The surface covered by this antibody Fv was formed mostly by β-strands of a small soluble extracytoplasmic protein from Paracoccaceae. It mixed leucine and phenylalanine side chains with charged and amide groups, and extended into the adjoining loops.

Target sequence: MAVLRRLAPIAFAIATTAAASAAFAQEGADGVQIELNRADQRDDACQLVFVARNDGAAGLDQLALEMVLFDRDGGVAKLTLLDFQALPAGRTRVRSFDMQGLDCASLGRVLVNATATCEPQDAPGCTDMTLESRLDEIEVLQ

Starting binder: VH: EVQLQQSGAELVKPGASVKISCKASGYTFLISDMNWVKQSRGKSLEWIGYIDPFSGKTNYNQRFKGKATLTVDKSSSTAYIQLNSLTSEDSAVYYCARDYYSPLAGLAYWGQGTSVTVSS VL: DIVMTQTTSSLSASLGDRVTISCRASQDISGYLNWYQQKPDGTVKLLLYYANNLQSGVPSRFSGSGSGTDYSLTISNLEPEDIATYYCQQSGKTPDTFGGGTKLEIK

Structure prediction before any mutation:
Amino acid sequence: MAVLRRLAPIAFAIATTAAASAAFAQEGADGVQIELNRADQRDDACQLVFVARNDGAAGLDQLALEMVLFDRDGGVAKLTLLDFQALPAGRTRVRSFDMQGLDCASLGRVLVNATATCEPQDAPGCTDMTLESRLDEIEVLQ
Amino acid sequence: EVQLQQSGAELVKPGASVKISCKASGYTFLISDMNWVKQSRGKSLEWIGYIDPFSGKTNYNQRFKGKATLTVDKSSSTAYIQLNSLTSEDSAVYYCARDYYSPLAGLAYWGQGTSVTVSS
Amino acid sequence: DIVMTQTTSSLSASLGDRVTISCRASQDISGYLNWYQQKPDGTVKLLLYYANNLQSGVPSRFSGSGSGTDYSLTISNLEPEDIATYYCQQSGKTPDTFGGGTKLEIK
Repeated sequence: MAVLRRLAPIAFAIATTAAASAAFAQEGADGVQIELNRADQRDDACQLVFVARNDGAAGLDQLALEMVLFDRDGGVAKLTLLDFQALPAGRTRVRSFDMQGLDCASLGRVLVNATATCEPQDAPGCTDMTLESRLDEIEVLQ
Repeated sequence: EVQLQQSGAELVKPGASVKISCKASGYTFLISDMNWVKQSRGKSLEWIGYIDPFSGKTNYNQRFKGKATLTVDKSSSTAYIQLNSLTSEDSAVYYCARDYYSPLAGLAYWGQGTSVTVSS
Repeated sequence: DIVMTQTTSSLSASLGDRVTISCRASQDISGYLNWYQQKPDGTVKLLLYYANNLQSGVPSRFSGSGSGTDYSLTISNLEPEDIATYYCQQSGKTPDTFGGGTKLEIK
């Protein structure tokens, strides 16, 4: 029994693909965005450098976040508070924190465990906050 | 408000030991390292070391290894320094001081100090 | 250890004056320089951190400057409560070390 082989016509379509800017980057246009930007080993401390941007219309007078730092095996290595201080509306601030007694190479994840302080409480950045990491080796979780 | 309340003045004999307490309130004790600082009469401040109250990990100034022992009691939010084999050179005011949450900050909150006098 | 030097141990000035207190590190400390005020009763508080950042609650008449090995604290418009001893401290390399202090008196 001969079965006819189907030959599909080859349609040659040149699709002009508009380069979709992968704006997977996020939607917190009115809130606070915080990026872990660098982890620099100093002496006996790991310096974490954050870039914080307030895209909201209202400034924050105070932002402090309770953080849990995990080693690469998933163990809790440190509990700390990071005081980002004031974050004026529409402005970017760089905040650096020295995690004493910590080796940057051992750090795997950073968890935002709680918002310890956010003033004024009704500012959009207090409830609309996105944290992420630029670093492949260190994740940021919420 | 953040407070660091230290135990009272000590008058002790040479060769004895003393233990000074620093009770913390107004913040979550486990999230900040507790530092200890010595000031001899008419002299500058000397950093003794710190303890991470979460892990119990310590870091000592080499000058104070064997002299000072830093501990914490998590349940009472209290840090301690024990000073051993006291001599007249140990007569000083001893402060506890907490790291601040601010970026790159120094010692933002200090106890009132505890005077230790070593006298024969 | 990094040696912190405050060459002026005592300073006398009048109310309203502007005074500058110097601090030198024995090696580059990259701005890891803090300033403390110790009142005559022994009370210590942080004034400035990372060379020129004003601690919360500290009057704006206090300011800091410097880089590398050379740093200074400036007090403008001196007030009576500024009678104290001022210490610099480096926190860039363990062990943390303090300067010898500068005692400020108002004449």

All structures and binding outcomes described here came from computation, not experiment. Binder residues are marked HC (heavy chain) or LC (light chain), and unmarked residues belong to the target. Numbering is sequential along each chain and follows no antibody scheme. Each mutant was compared with its parent, the best design up to that point.

The first mutant combined HC Y101D and HC S102I in CDR-H3 and was predicted to destabilize the complex greatly. In the parent, HC Tyr101 lay against Leu81 and Asp83 and shared a backbone hydrogen bond with Asp83, while HC Ser102 hydrogen-bonded to Gln85. An aspartate beside Asp83 may have been repelled, and isoleucine lacks serine's hydroxyl, but the mutant could not be placed reliably.

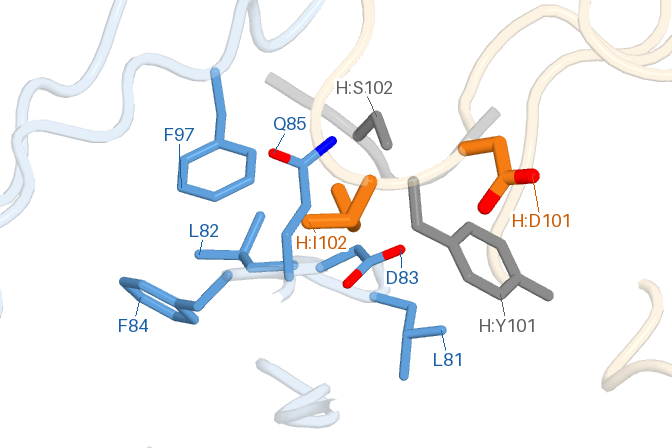
HC Y101D and HC S102I are overlaid on the parent's pose near Leu81, Asp83 and Gln85, with old side chains gray, new ones orange and target residues blue. Each close-up shows one of several predicted models, with close polar atoms joined by dashes; some don't hold up in repeat predictions, and the text doesn't count them.

Pairing HC L30V with LC G92R was predicted to destabilize the complex. HC Leu30 in CDR-H1 had only grazed Leu79, whereas the backbone of LC Gly92 in CDR-L3 had hydrogen-bonded to Arg42. Repulsion between the arginines was plausible, although the new pose was uncertain and the swaps were not separated.

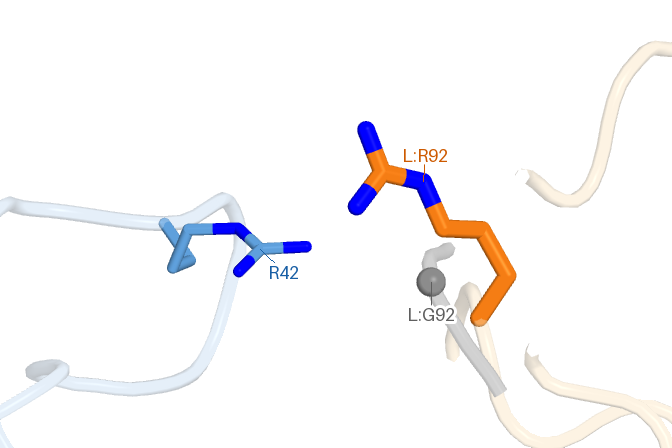
LC G92R is shown beside Arg42.

A large predicted destabilization followed LC K93G in CDR-L3. The lysine had made only marginal contact with Arg42 and Asp43, and the mutant had no dependable pose, so contacts did not explain the result. Glycine may have loosened a loop whose neighbouring backbone groups bonded to the target.

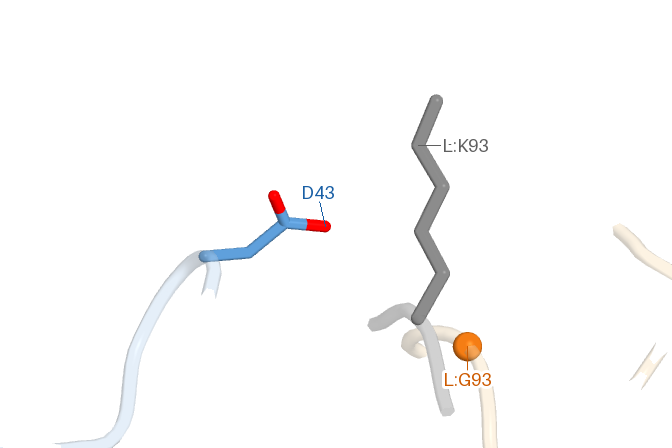
LC K93G is shown with Asp43.

Together, HC Y50M and HC Y101W were predicted to destabilize the complex severely. HC Tyr50 in CDR-H2 had rested on Gln100 and hydrogen-bonded to the Gly101 backbone. Methionine offers no equivalent hydroxyl, and tryptophan may have crowded the strand around Leu81, but no trustworthy pose emerged to support either idea.

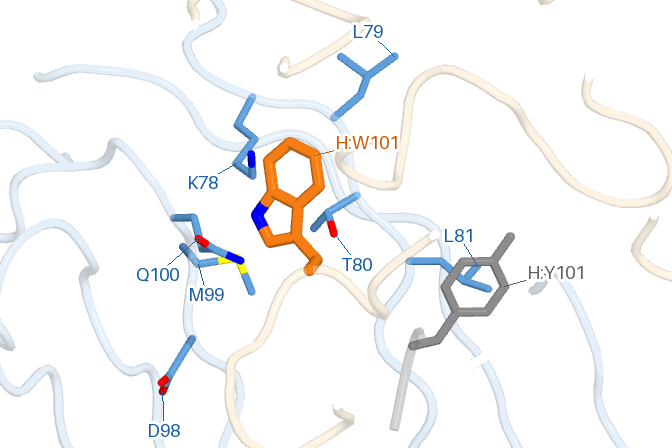
HC Y101W is overlaid on the parent's pose near Thr80, Leu81 and Asp98.

The mutant carrying HC D33W and HC P103I was also predicted to be strongly destabilized. HC Asp33 in CDR-H1 had formed a salt bridge with Lys78, and HC Pro103 in CDR-H3 had sat against Ser96 and Phe97. Losing either the charge or proline's rigidity could have mattered, though the binding geometry remained unresolved.

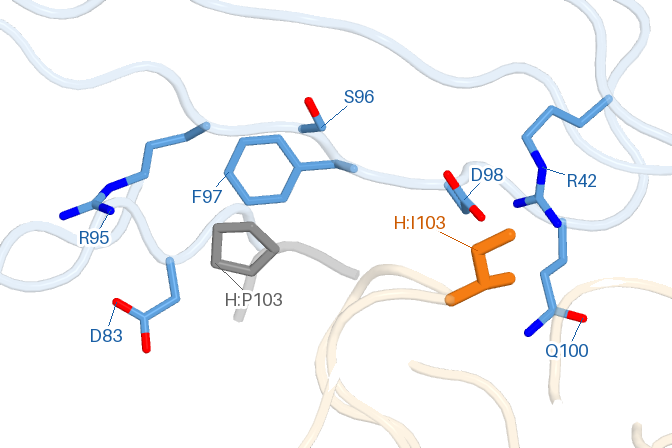
HC P103I is superimposed on the parent's pose beside Ser96, Phe97 and Asp98.

HC I31F in CDR-H1 was predicted to stabilize the complex and was carried forward. The isoleucine had contacted Leu79, Thr80 and Leu81; the phenylalanine, in a shifted pose, met Glu66, Leu79 and Thr80. Its broad, flat ring probably covered these strands better, although the repositioning of the binder may also have contributed.

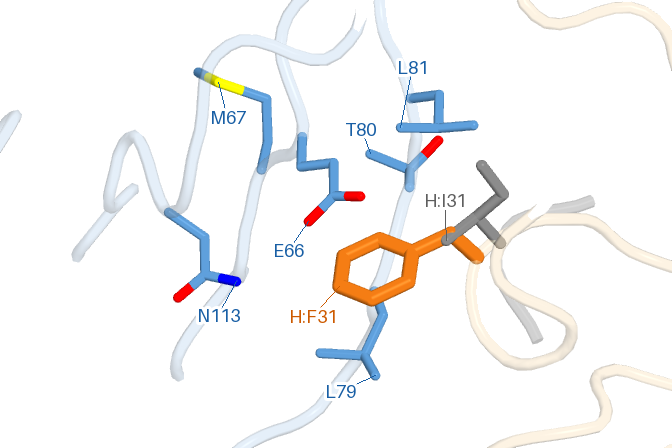
HC I31F is shown among Glu66, Leu79, Thr80 and Leu81.

Adding HC T28R and HC Y101N was predicted to stabilize the complex further, and both entered the parent. In CDR-H1, a hydrogen bond from HC Thr28 to Glu66 gave way to a salt bridge and packing from the longer, positively charged arginine. HC Asn101 kept the backbone bond to Asp83 and exchanged packing on Leu81 for a hydrogen bond to Thr80 and contact with Phe97. Bonds from HC Tyr50 to Gly101 and LC Thr94 to Asp43 also returned. A ring at HC position 101 thus appeared dispensable, but neither swap could be credited alone.

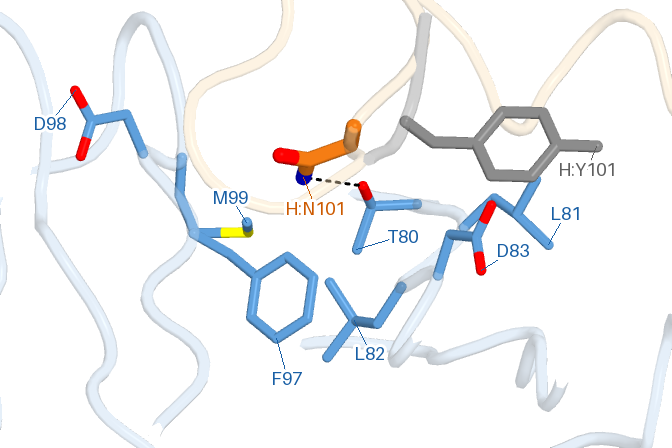
HC Y101N is shown with Thr80, Leu81, Asp83 and Phe97.

LC T94Y in CDR-L3 was predicted to destabilize the complex. The tyrosine reached Gln100 with a hydrogen bond, but the threonine's backbone bond to Asp43 disappeared, as did the bond from HC Tyr50 to Gly101. Accommodating the larger side chain seemingly cost more than its new bond returned.

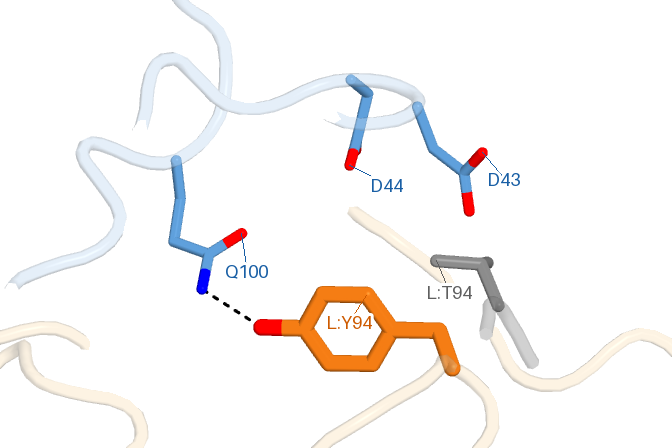
LC T94Y is shown near Asp43, Asp44 and Gln100.

Predicted stability was essentially unchanged by HC Y100Q in CDR-H3, and the parent was retained. The tyrosine had hydrogen-bonded to Gln62 and Asp83 and lain against Leu81 and Asp83. Glutamine found no lasting partner, and HC Asn101 lost its bond to Thr80. The contacts did not explain why these losses cost so little.

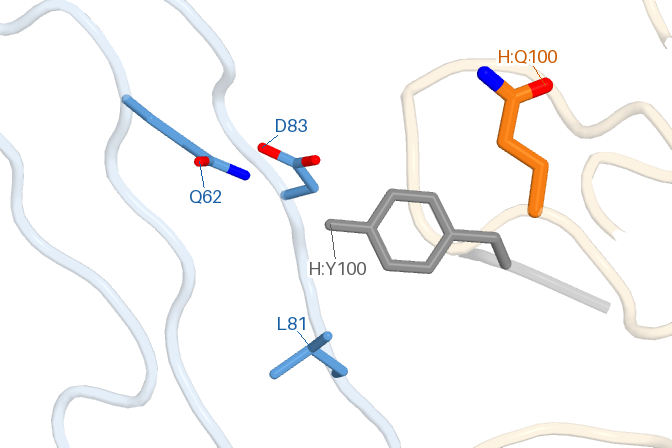
HC Y100Q is shown with Gln62, Leu81 and Asp83.

HC P103N likewise made little difference to predicted stability and was not kept. Proline's packing against Gln85, Arg95 and Phe97 was replaced by a hydrogen bond to Asp98. LC Tyr49 gained contact with Gln85, while backbone bonds from HC Asn101 to Asp83 and LC Thr94 to Asp43 were lost. The gains apparently offset the losses.

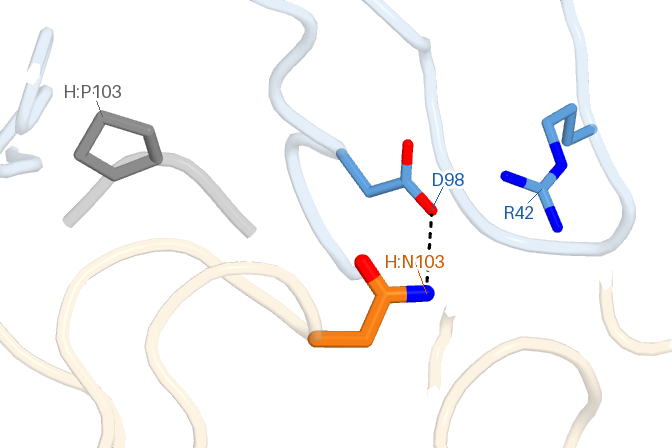
HC P103N is shown near Arg42 and Asp98, with the parent laid onto the mutant's pose.

Combining HC F54L with HC Y100L was predicted to destabilize the complex. HC Phe54 in CDR-H2 had covered Val76, Ala77 and Leu79, whereas leucine met Lys78 and Leu79. HC Leu100 only brushed Leu81 and Asp83. Despite new contacts nearby, HC Asn101 lost its backbone bond and HC Pro103 left Arg95 and Phe97. Because glutamine had been tolerated at HC position 100, poorer coverage of the hydrophobic patch by HC Leu54 was a reasonable, but unproven, explanation.

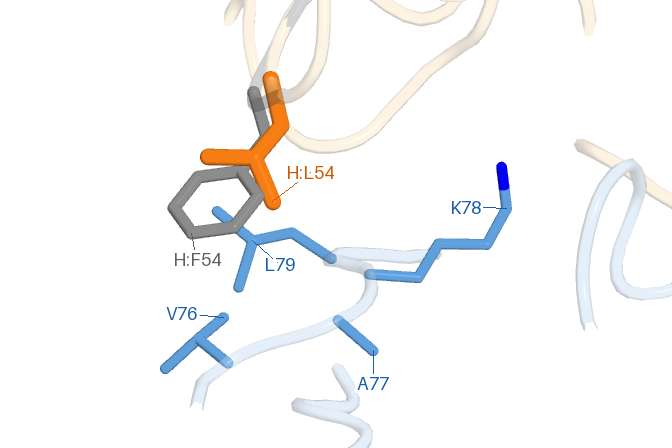
HC F54L is shown against Val76, Ala77, Lys78 and Leu79.

With HC Y50H and HC S102D, the predicted destabilization was large. Histidine stayed against Gln100 but no longer bonded to Gly101. The aspartate, like the serine before it, made only glancing contacts, yet brought negative charge near Asp83. The backbone bond of HC Asn101 moved from Asp83 to Asp98, and HC Asp33 lost a bond to Gln100. Charge repulsion, the shorter ring, or both may have driven this rearrangement.

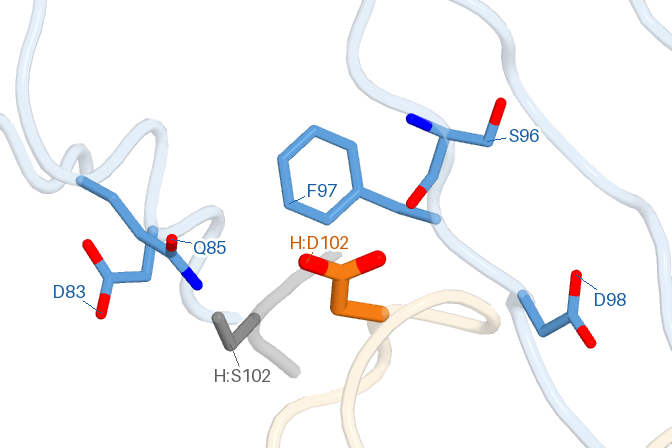
HC S102D is shown near Asp83, Gln85, Ser96 and Phe97.

The CDR-H3 swaps HC D99T and HC A105I were predicted to stabilize the complex, and this mutant became the parent. Threonine gave up the aspartate's hydrogen bond to Gln100, and HC position 105 had no consistent target contact before or after, so the contacts did not account for the gain. Removing a charge near an acidic surface, or improving packing within the binder, might have helped.

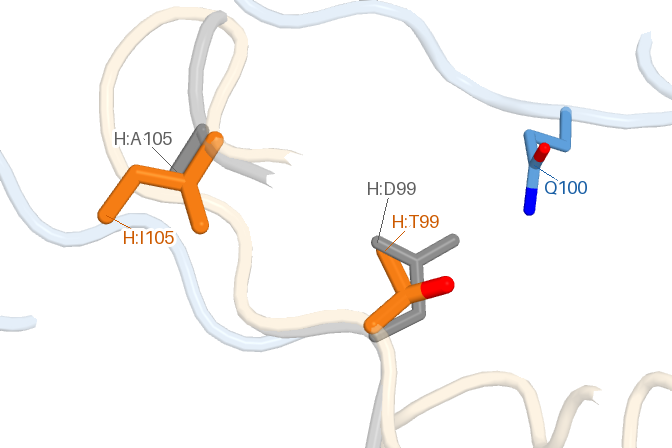
HC D99T and HC A105I are shown with Gln100.

HC P103I together with LC T94Y was predicted to destabilize the complex greatly. Isoleucine lost proline's contacts with Gln85, Arg95 and Phe97, and the backbone bond between HC Asn101 and Asp83 broke. LC Tyr94 kept a backbone bond to Asp43, lost the threonine's side-chain bond, and engaged Asp44 and Gln100. The tyrosine alone had done less harm in an earlier parent, suggesting an added penalty from isoleucine, which, unlike asparagine, supplied no replacement bond.

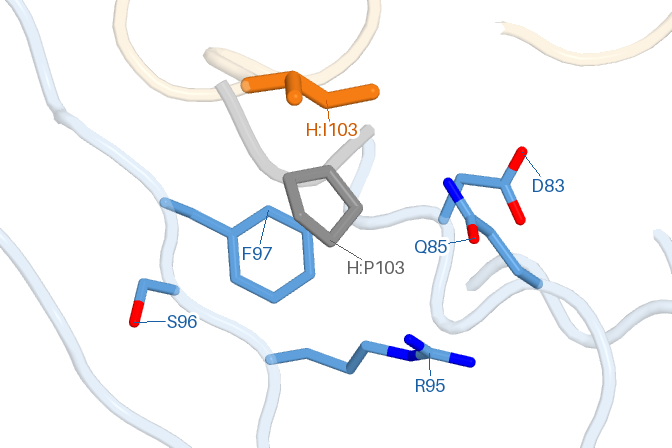
HC P103I is shown with Asp83, Gln85, Arg95 and Phe97.

LC S91D and LC G92D in CDR-L3 left predicted stability about the same and were not adopted. LC Ser91 had lacked a regular partner, but the backbone of LC Asp91 bonded to Arg42, while LC Asp92 replaced the glycine's backbone bond with a salt bridge to that arginine. The cost of desolvating adjacent carboxylates may have cancelled the attraction.

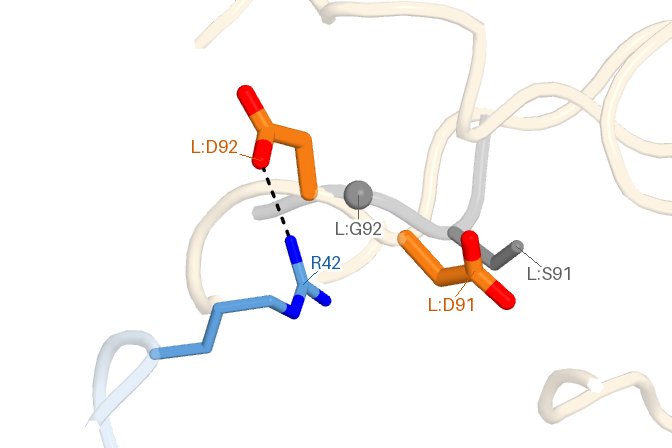
LC S91D and LC G92D are shown beside Arg42.

Introducing LC Y32W and LC G92W was predicted to destabilize the complex. LC Tyr32 in CDR-L1 had lain against Arg42 and hydrogen-bonded to both Arg42 and Gln47; tryptophan contacted Arg42 and Asp98 without those bonds. LC Trp92 retained the backbone bond to Arg42 and added packing, and the LC Ser91 backbone also bonded there. These additions may have failed to compensate for the tyrosine hydroxyl.

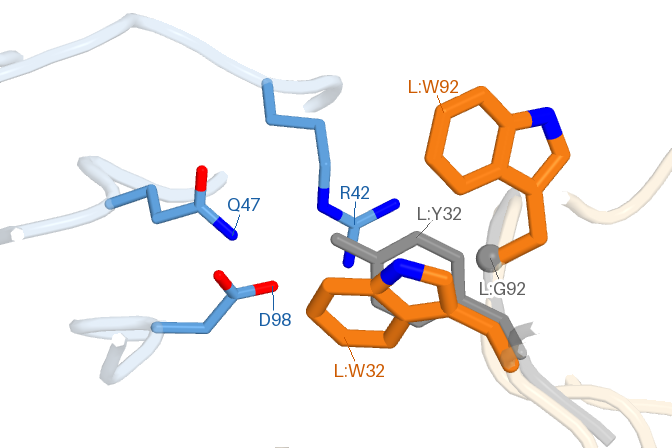
LC Y32W and LC G92W are shown around Arg42, Gln47 and Asp98.

The best design overall carried HC T28R, I31F, D99T, Y101N and A105I. It had a confidently modelled interface and was predicted to form a far more stable complex than the starting binder.

Final binder: VH: EVQLQQSGAELVKPGASVKISCKASGYRFLFSDMNWVKQSRGKSLEWIGYIDPFSGKTNYNQRFKGKATLTVDKSSSTAYIQLNSLTSEDSAVYYCARTYNSPLIGLAYWGQGTSVTVSS VL: DIVMTQTTSSLSASLGDRVTISCRASQDISGYLNWYQQKPDGTVKLLLYYANNLQSGVPSRFSGSGSGTDYSLTISNLEPEDIATYYCQQSGKTPDTFGGGTKLEIK

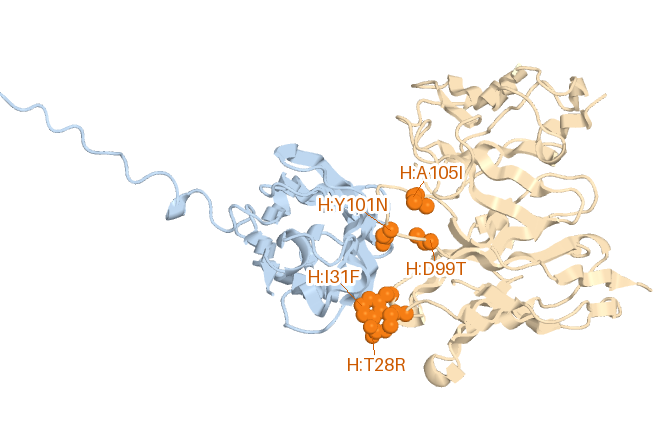
The final complex is shown with the target pale blue, the binder pale orange and side chains that differ from the start as orange spheres.

The predictions favored aromatic coverage around Leu79, most clearly by HC Phe31 and probably by HC Phe54. Complementary charges bordered this patch, with HC Arg28 facing Glu66, and HC Asp33 and HC Asp52 facing Lys78. In CDR-H3, the preferred arrangement placed a compact HC Asn101 against the Asp83 backbone and HC Pro103 against Phe97, accompanied by threonine at HC position 99 and isoleucine at HC position 105. Along the polar edge, it retained the hydrogen-bonding HC Tyr50 and LC Tyr32, with a small LC Thr94 beside Asp43.

Single swaps argued against glycine at LC position 93 and tyrosine at LC position 94. Less directly, paired swaps argued against acids near Asp83, arginine near Arg42, isoleucine at HC position 103 and tryptophan at the interface sites tried. On this surface, the predictions tended to favor preserving the backbone hydrogen bonds, and an added contact, even a salt bridge, did not by itself ensure greater predicted stability.